Researcher: The target is bacterial small ribosomal subunit protein bS16.

Target sequence: MAVRIRLAKMGRTHHPIYRIVVMDSRSPREGKYIDILGTYDPKRGEILEIKPEKVKEWLAKGAQLTDRAQSILKKANIL

Starting minibinder sequence: EEEEREILRRNIIFYAIIILDAVDDGEDFDTAVSDFASDNDIDEAQLLEAMEDKIAENDGDEDAAIVRRYLHR

Here is the predicted structure of the unmutated complex.
Amino acid sequence: MAVRIRLAKMGRTHHPIYRIVVMDSRSPREGKYIDILGTYDPKRGEILEIKPEKVKEWLAKGAQLTDRAQSILKKANIL
Amino acid sequence: EEEEREILRRNIIFYAIIILDAVDDGEDFDTAVSDFASDNDIDEAQLLEAMEDKIAENDGDEDAAIVRRYLHR
């Protein structure tokens, strides 16, 4: 099973948040996610609740990073 | 105010990554910028200025390089 780590927009107007999620590679971007690896809140300017062990575990299983998820994780010093 | 501009400067690369994520999913760049600014209560002109300033730093950031291509297309 091929899975992808990507960003997903959540929250609401005037306080959106973005989560780093694991999805089946075949799922549409609005589809269900398998796991949540972290959250970014633009209003706070920081990545919250990062789960580095989960990130590493999924990568070891062969999960594919989108370019944008990779950028976020690198800036958070996880990668 | 200077503090507000500094906060925007520190976060602009993350904002750019989010905007580019929408573009990667098929959204028009100009629309993605406008939507991000509106959703986050950021002045669009200030957002664009911060992106231009980030591009001018020319520090080898991959996401900034992509934004440069869109802004200077």
């Amino acid at each position: 099973m091929a899975v992808r780590i990507r960003l997903a927009k959540m929250g609401r107007t005037h306080h959106p948040i973005y989560r780093i999620v694991v999805m089946d590679s075949r799922s549409p971007r609005e589809g269900k996610y398998i796991d949540i690896l972290g959250t970014y809140d633009p209003k706070r300017g920081e990545i919250l609740e990062i789960k580095p062990e989960k990130v590493k575990e999924w990568l070891a299983k062969g999960a594919q990073l989108t370019d944008r998820a990779q950028s976020i994780l690198k800036k958070a010093n996880i990668l | 105010e200077e503090e507000e501009r500094e906060i925007l400067r520190r976060n602009i690369i993350f904002y750019a990554i989010i905007i580019l994520d929408a573009v990667d999913d098929g959204e028009d760049f100009d629309t993605a910028v406008s939507d991000f600014a509106s959703d986050n209560d950021i002045d669009e002109a200030q957002l664009l200025e911060a992106m231009e300033d980030k591009i001018a730093e020319n520090d080898g950031d991959e996401d900034a390089a992509i934004v440069r291509r869109y802004l200077h297309r």

Modeller: All structures and effects on binding here are computed estimates, untested by experiment.

Researcher: Is predicted binding preserved, improved or reduced after I13L+E62K in the binder?

Modeller: Preserved, so the starting design stays as the parent, the best so far. Leucine at 13, in helix 1, rests against target K75 as isoleucine does. Position 62, in helix 4, makes no lasting target contact with either charge.

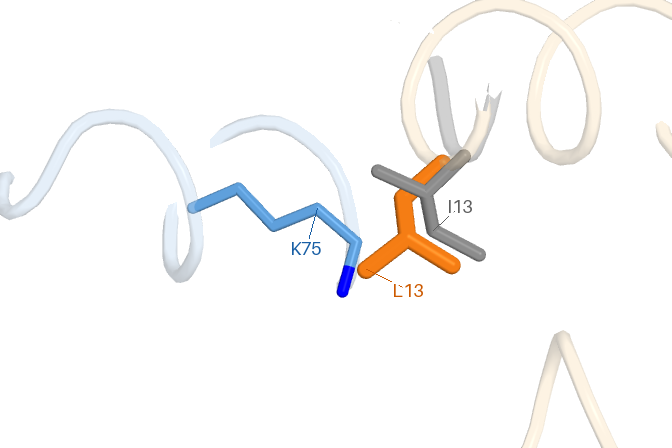
I13L beside target K75, with the old side chain gray, the new one orange and target residues blue. Throughout, dashed lines are the polar contacts of just the one model drawn; some don't hold up in repeat predictions, and the text doesn't count them.

Researcher: Relative to the parent, would N11T+I17L+L20A+D24K be expected to raise or lower binding?

Modeller: Lower it sharply, most likely, with no reliable pose. In the parent's helix 1, I17 lies against target R68, S71, I72 and K75, while L20 touches that arginine and D24 pairs with its charge. Lysine there could repel it, though no change is isolated.

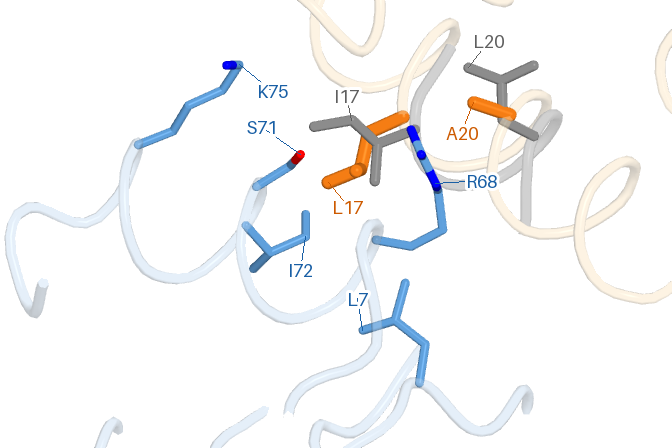
I17L+L20A laid onto the parent's pose, with target L7, R68, S71, I72 and K75.

Researcher: Is the I13M+F14K+L20F+D25S mutant predicted to bind more tightly or more loosely than the parent?

Modeller: Far more loosely, and its placement is uncertain. F14K puts a charge where the binder's ring sits among target Y40, I47, I72 and K75. D25S removes the acid that bridges target R6 and R29. Either could be costly.

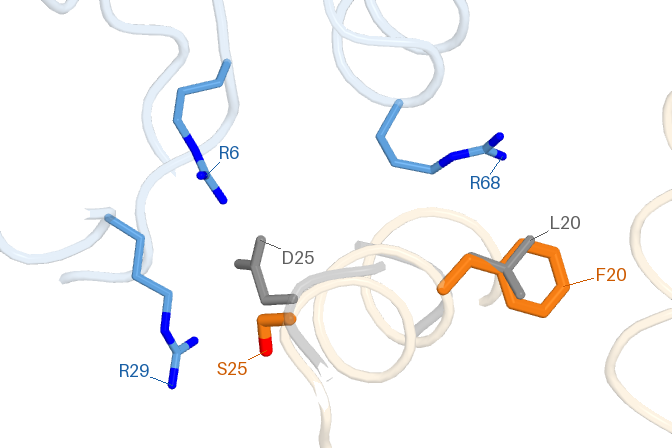
D25S+L20F laid onto the parent's pose, with target R6, R29 and R68.

Researcher: Does I7F+D63E+I66E preserve, improve or reduce modelled binding?

Modeller: It improves it, and this mutant becomes the parent. In helix 1, F7 reaches target R44 and G45, where isoleucine has no steady contact. In helix 4, E66 turns a glancing touch on target R68 into a salt bridge. E63 gives up that arginine but keeps target S71 and K75. The ring and the added acid may both help.

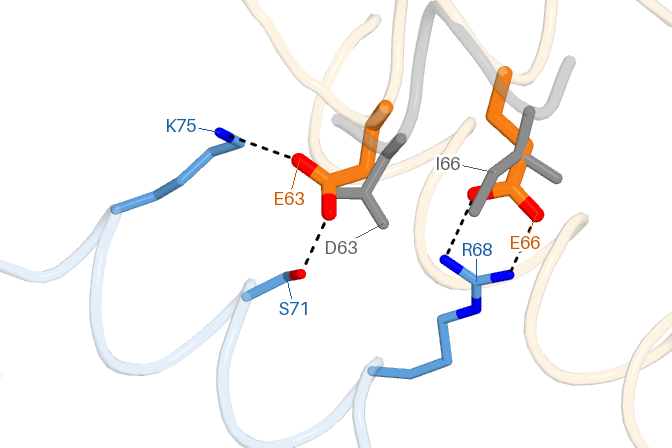
D63E+I66E with target R68, S71 and K75.

Researcher: Would F7W+I17A+D25G+F36A be expected to raise or lower binding?

Modeller: Lower it greatly, with no dependable pose. The alanines strip away side chains that meet the target's R68 to K75 helix and its P42. Glycine at 25 removes the salt bridges to target R6 and R29 and may also loosen binder helix 1.

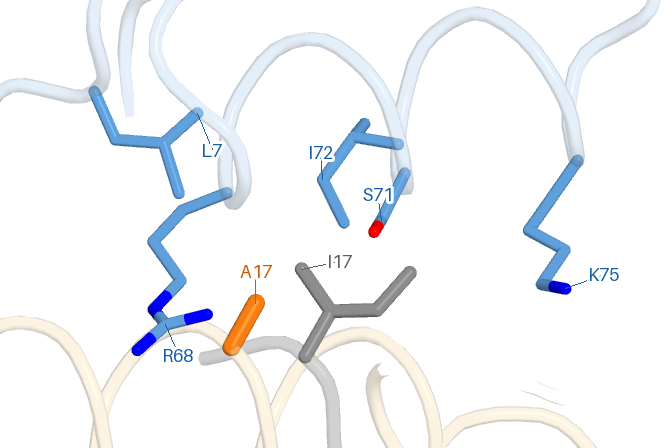
I17A with target L7, R68, S71, I72 and K75.

Researcher: Does F7D+I17Y bind more tightly or more loosely in the predictions?

Modeller: More loosely. D7 loses the ring's contacts with target R44 and G45. Y17 still meets target S71, I72 and K75 but no longer R68, and binder D61 loses its bridge to target K75. Tyrosine may be too bulky for this spot.

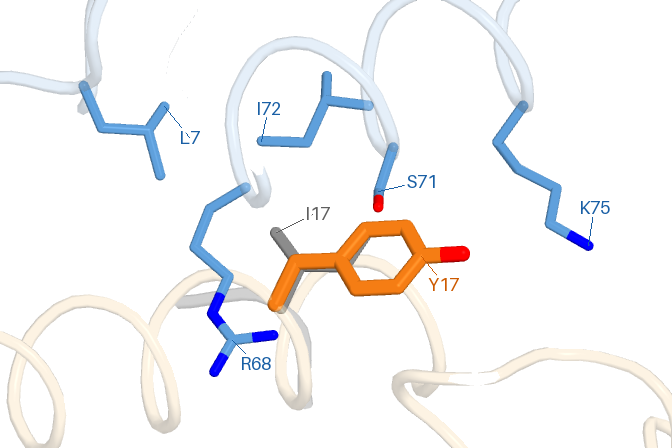
I17Y with target L7, R68, S71, I72 and K75.

Researcher: Is computed binding preserved, improved or reduced following F14H+Y15F+L20R?

Modeller: Severely reduced, with no trustworthy placement. Judging from the parent, H14 brings a polar ring into the largely hydrophobic site by target Y40 and I72, and R20 puts a positive charge where leucine touches target R68. The part played by Y15F cannot be separated.

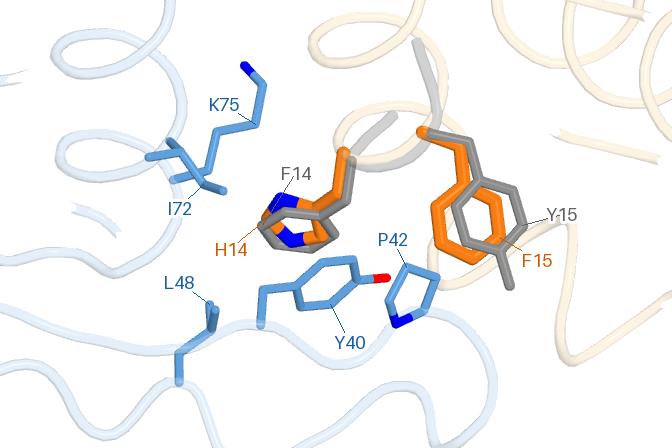
F14H+Y15F laid onto the parent's pose, with target Y40, P42, L48, I72 and K75.

Researcher: Should Y15F+I18M+L20F+D41P raise or lower predicted binding?

Modeller: Lower it, most likely. Proline in the binder's loop still touches target H14 but loses aspartate's hydrogen bond to it and the salt bridge to target K43. F15 drops a hydrogen bond to the backbone of target P42. M18 and F20 keep their neighbours, M18 adding target I72, so the lost polar contacts may matter.

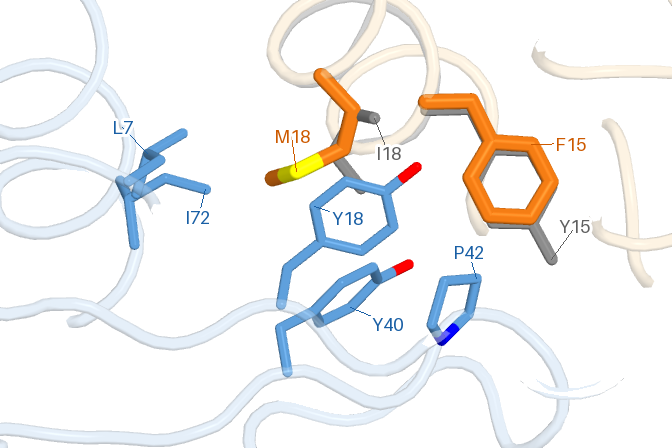
I18M+Y15F with target L7, Y18, Y40, P42 and I72.

Researcher: Is F7Q+E66Y expected to bind more tightly or more loosely?

Modeller: More loosely. Q7 only grazes target K43 instead of covering R44 and G45, and Y66 trades the salt bridge with target R68 for a faint touch. This suggests that at least one of those earlier gains matters.

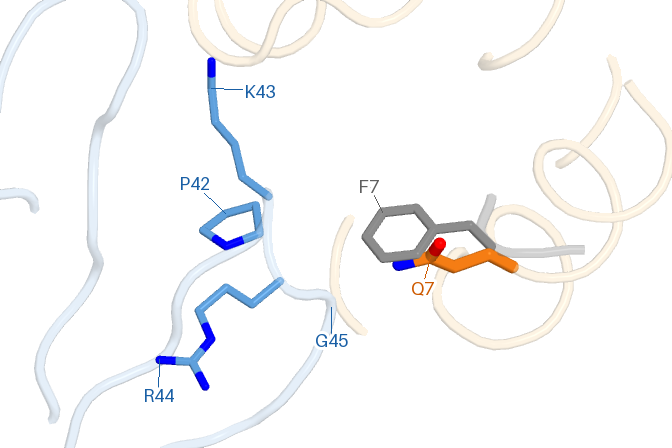
F7Q with target P42, K43, R44 and G45.

Researcher: Is modelled binding preserved, improved or reduced with Y15F+L20M+D39M+E66R?

Modeller: Greatly reduced, and no convincing pose emerges. The parent's D39, in helix 2, pairs with target K9, and its E66 with target R68. Methionine cannot form the first bridge, and arginine would turn the second into repulsion, a plausible penalty on so basic a surface.

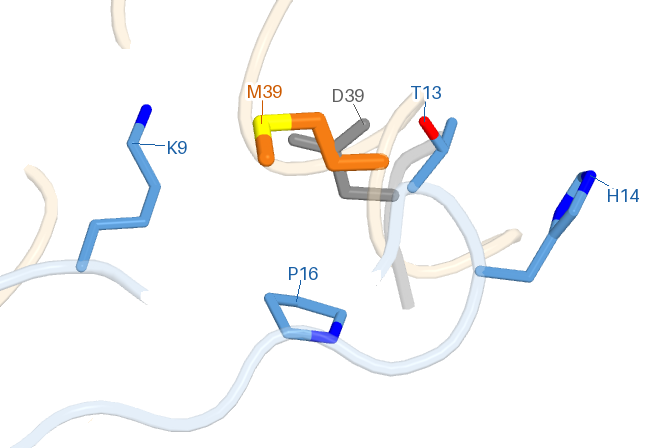
D39M with target K9, T13, H14 and P16.

Researcher: Would S38Y+N40V+D41E+E62K be expected to raise or lower binding?

Modeller: Raise it, most likely, and all these changes carry forward. In helix 2, Y38 lies against target H14, which serine hardly reaches, and hydrogen-bonds to it through the backbone. V40 keeps target P16 and adds P42, nonpolar rings that suit valine. E41 retains the bridge to target K43 but loses a hydrogen bond to H14. K62 now pairs with target D67, though near the like charge of R68. No single change can take the credit.

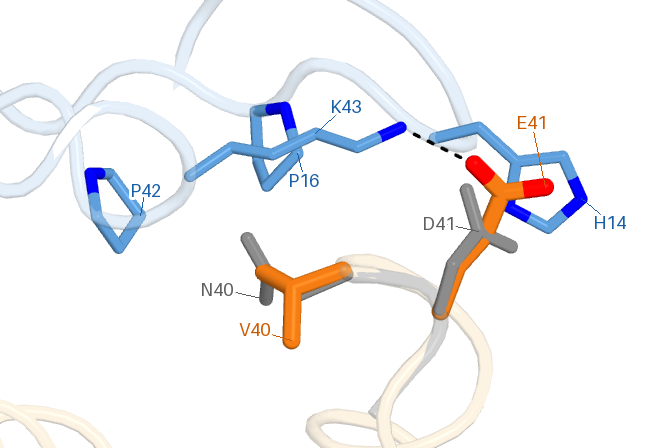
N40V+D41E with target H14, P16, P42 and K43.

Researcher: Is Y15F+D35N predicted to bind more tightly or more loosely than this new parent?

Modeller: Neither; it does about as well, and the parent stays. F15 loses the hydrogen bond to target P42 but keeps touching it and adds target Y40, perhaps an even trade. Binder position 35 has no steady contact either way.

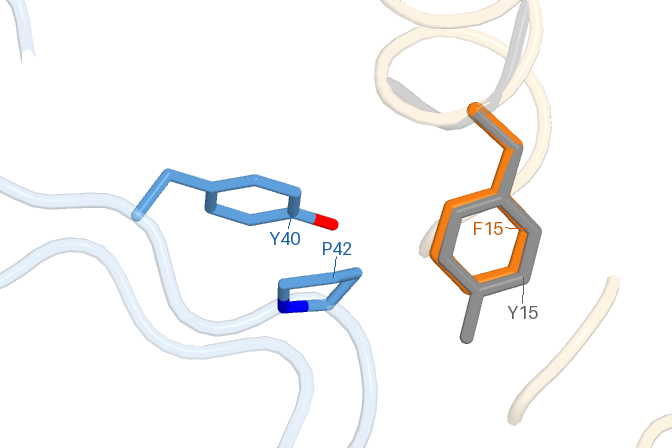
Y15F with target Y40 and P42.

Researcher: Is predicted binding preserved, improved or reduced following E1S+I13L?

Modeller: Improved, making this the parent. Position 1 has no stable target contact before or after, L13 meets target K75 as isoleucine does, and binder K62 now also leans on target D67. These contacts hardly explain the gain, and I13L brings none in its earlier pairing with E62K.

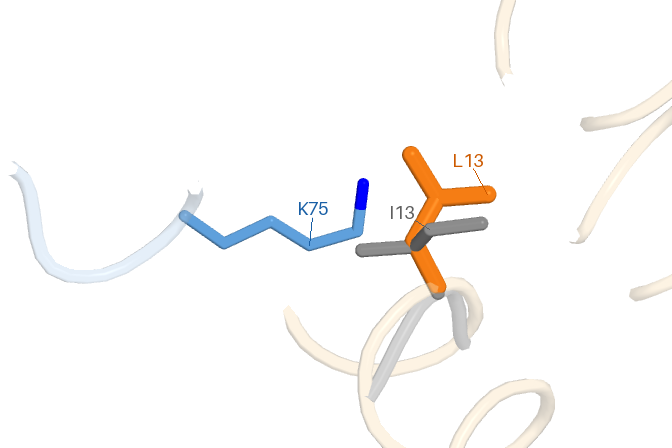
I13L with target K75.

Researcher: Would F14M+L20F+E41D+E63Q raise or lower computed binding?

Modeller: Lower it, most likely. M14 and F20 keep the same neighbours, and D41 regains a hydrogen bond to target H14. Neutral Q63, however, holds target S71 without the salt bridge that E63 makes to target R68 in this parent, and binder L13 leaves target K75. The lost charge or a poorer fit could be responsible.

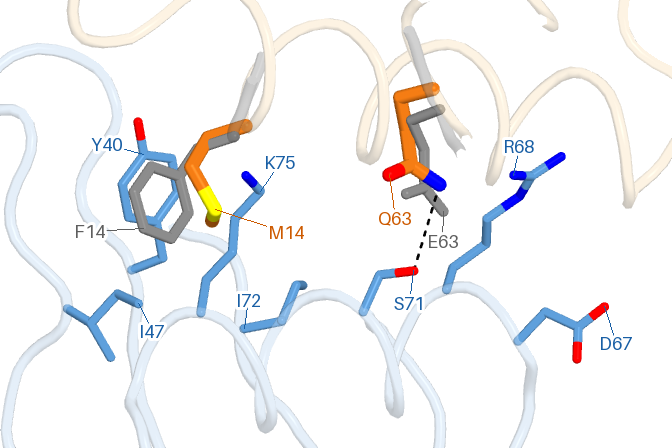
F14M+E63Q with target Y40, I47, D67, R68, S71, I72 and K75.

Researcher: Is E3A+D53E expected to bind more tightly or more loosely?

Modeller: Neither, so the parent is kept. These positions, in helices 1 and 3, make no persistent contact with the target in either form.

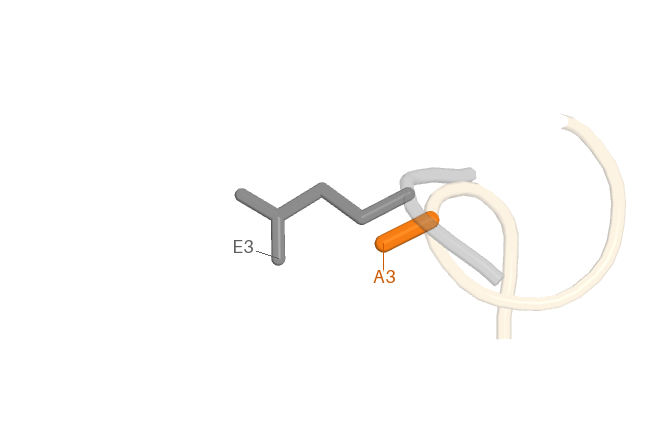
E3A, with no target residue close enough to draw.

Researcher: Does Y15F+D30S+K54M+R73Q preserve, improve or reduce predicted binding?

Modeller: It improves it, and this mutant takes over as parent. F15 again exchanges its hydrogen bond for contact with target Y40, and binder I18 gains target P42. The same shifts accompany a tie in Y15F+D35N, so the other changes may contribute, but they make no steady target contact that would show how.

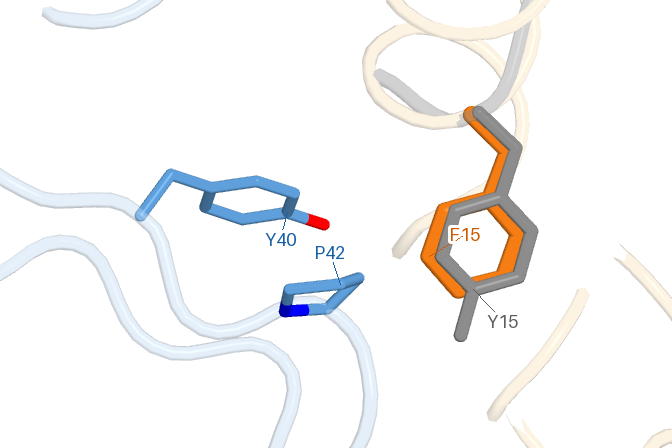
Y15F with target Y40 and P42.

Researcher: Would N11D+D39E be expected to raise or lower binding?

Modeller: Lower it, most likely. D11 keeps asparagine's hydrogen bond to target Y40 and adds contact with G45. E39 still bridges target K9 but loses the side-chain hydrogen bond to the backbone of target H14. The longer acid may fit that loop less well, although the new charge at 11 could also cost something.

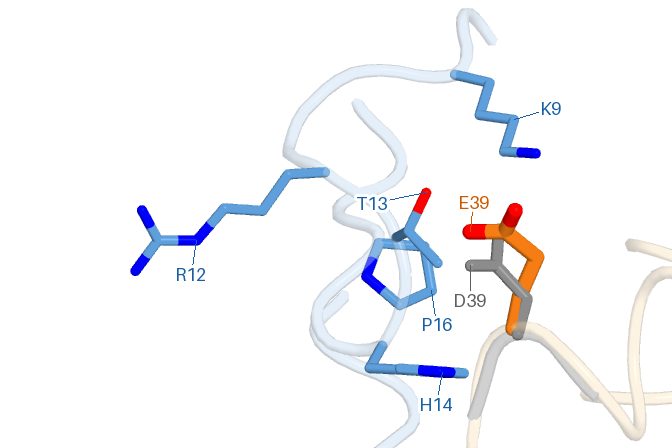
D39E with target K9, R12, T13, H14 and P16.

Researcher: Is F7M+F15L+D61N modelled to bind more tightly or more loosely?

Modeller: More loosely. M7 merely brushes target P42 and K43, leaving R44 and G45, and N61 loses the salt bridge to target K75. Binder I17 also parts from that lysine, while L15 keeps target Y40 and P42. Any of the losses could contribute.

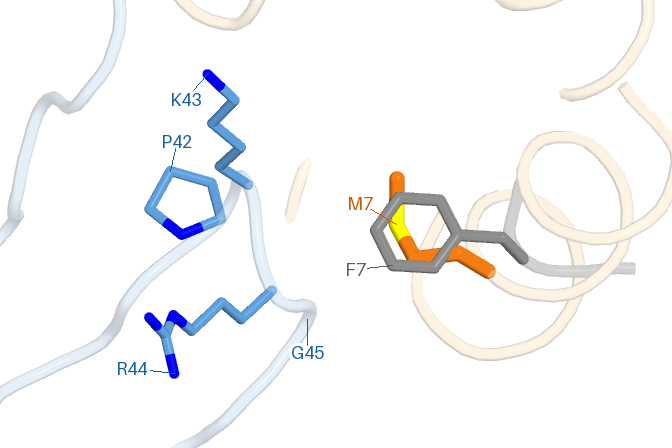
F7M with target P42, K43, R44 and G45.

Researcher: Which design comes out best overall?

Modeller: The parent that accumulates I7F+D63E+I66E, S38Y+N40V+D41E+E62K, E1S+I13L and Y15F+D30S+K54M+R73Q. It is predicted to bind far better than the start, with a confidently modelled interface.

Final sequence: SEEEREFLRRNILFFAIIILDAVDDGEDFSTAVSDFAYDVEIDEAQLLEAMEDMIAENDGDKEAAEVRRYLHQ

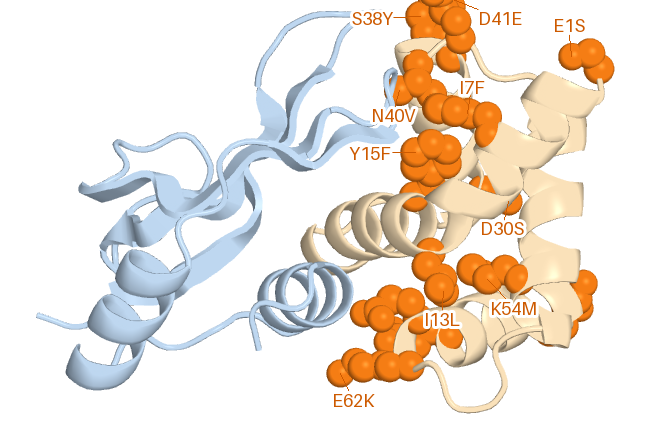
The final complex, with the target pale blue, the binder pale orange and side chains that differ from the start as orange spheres.

Researcher: What does this target want from a binder?

Modeller: The predictions favor a hydrophobic helix face bordered by acids. Binder F14, F15, I17 and I18 cover target Y18, Y40, P42, I47 and I72, while leucines at 13 and 20 rest on target K75 and R68. Position 15 accepts tyrosine or phenylalanine. Binder F7, Y38 and V40 extend the contact onto the target's loops.

Around that core, binder D21 and D25 pair with target R6, the latter also with R29. Binder D39 meets target K9, and binder E41 meets target K43. Acids at binder positions 24, 61, 63 and 66 engage target R68 and K75, while binder K62 has an acidic partner in target D67.

The predictions disfavor polar or charged residues at binder position 14, replacing F7, I17 or D39, removing the bridging acids, and positive charges at 20, 24 or 66, facing target R68. Because every mutant combines changes, these preferences are inferences, firmer as a pattern than at any single position.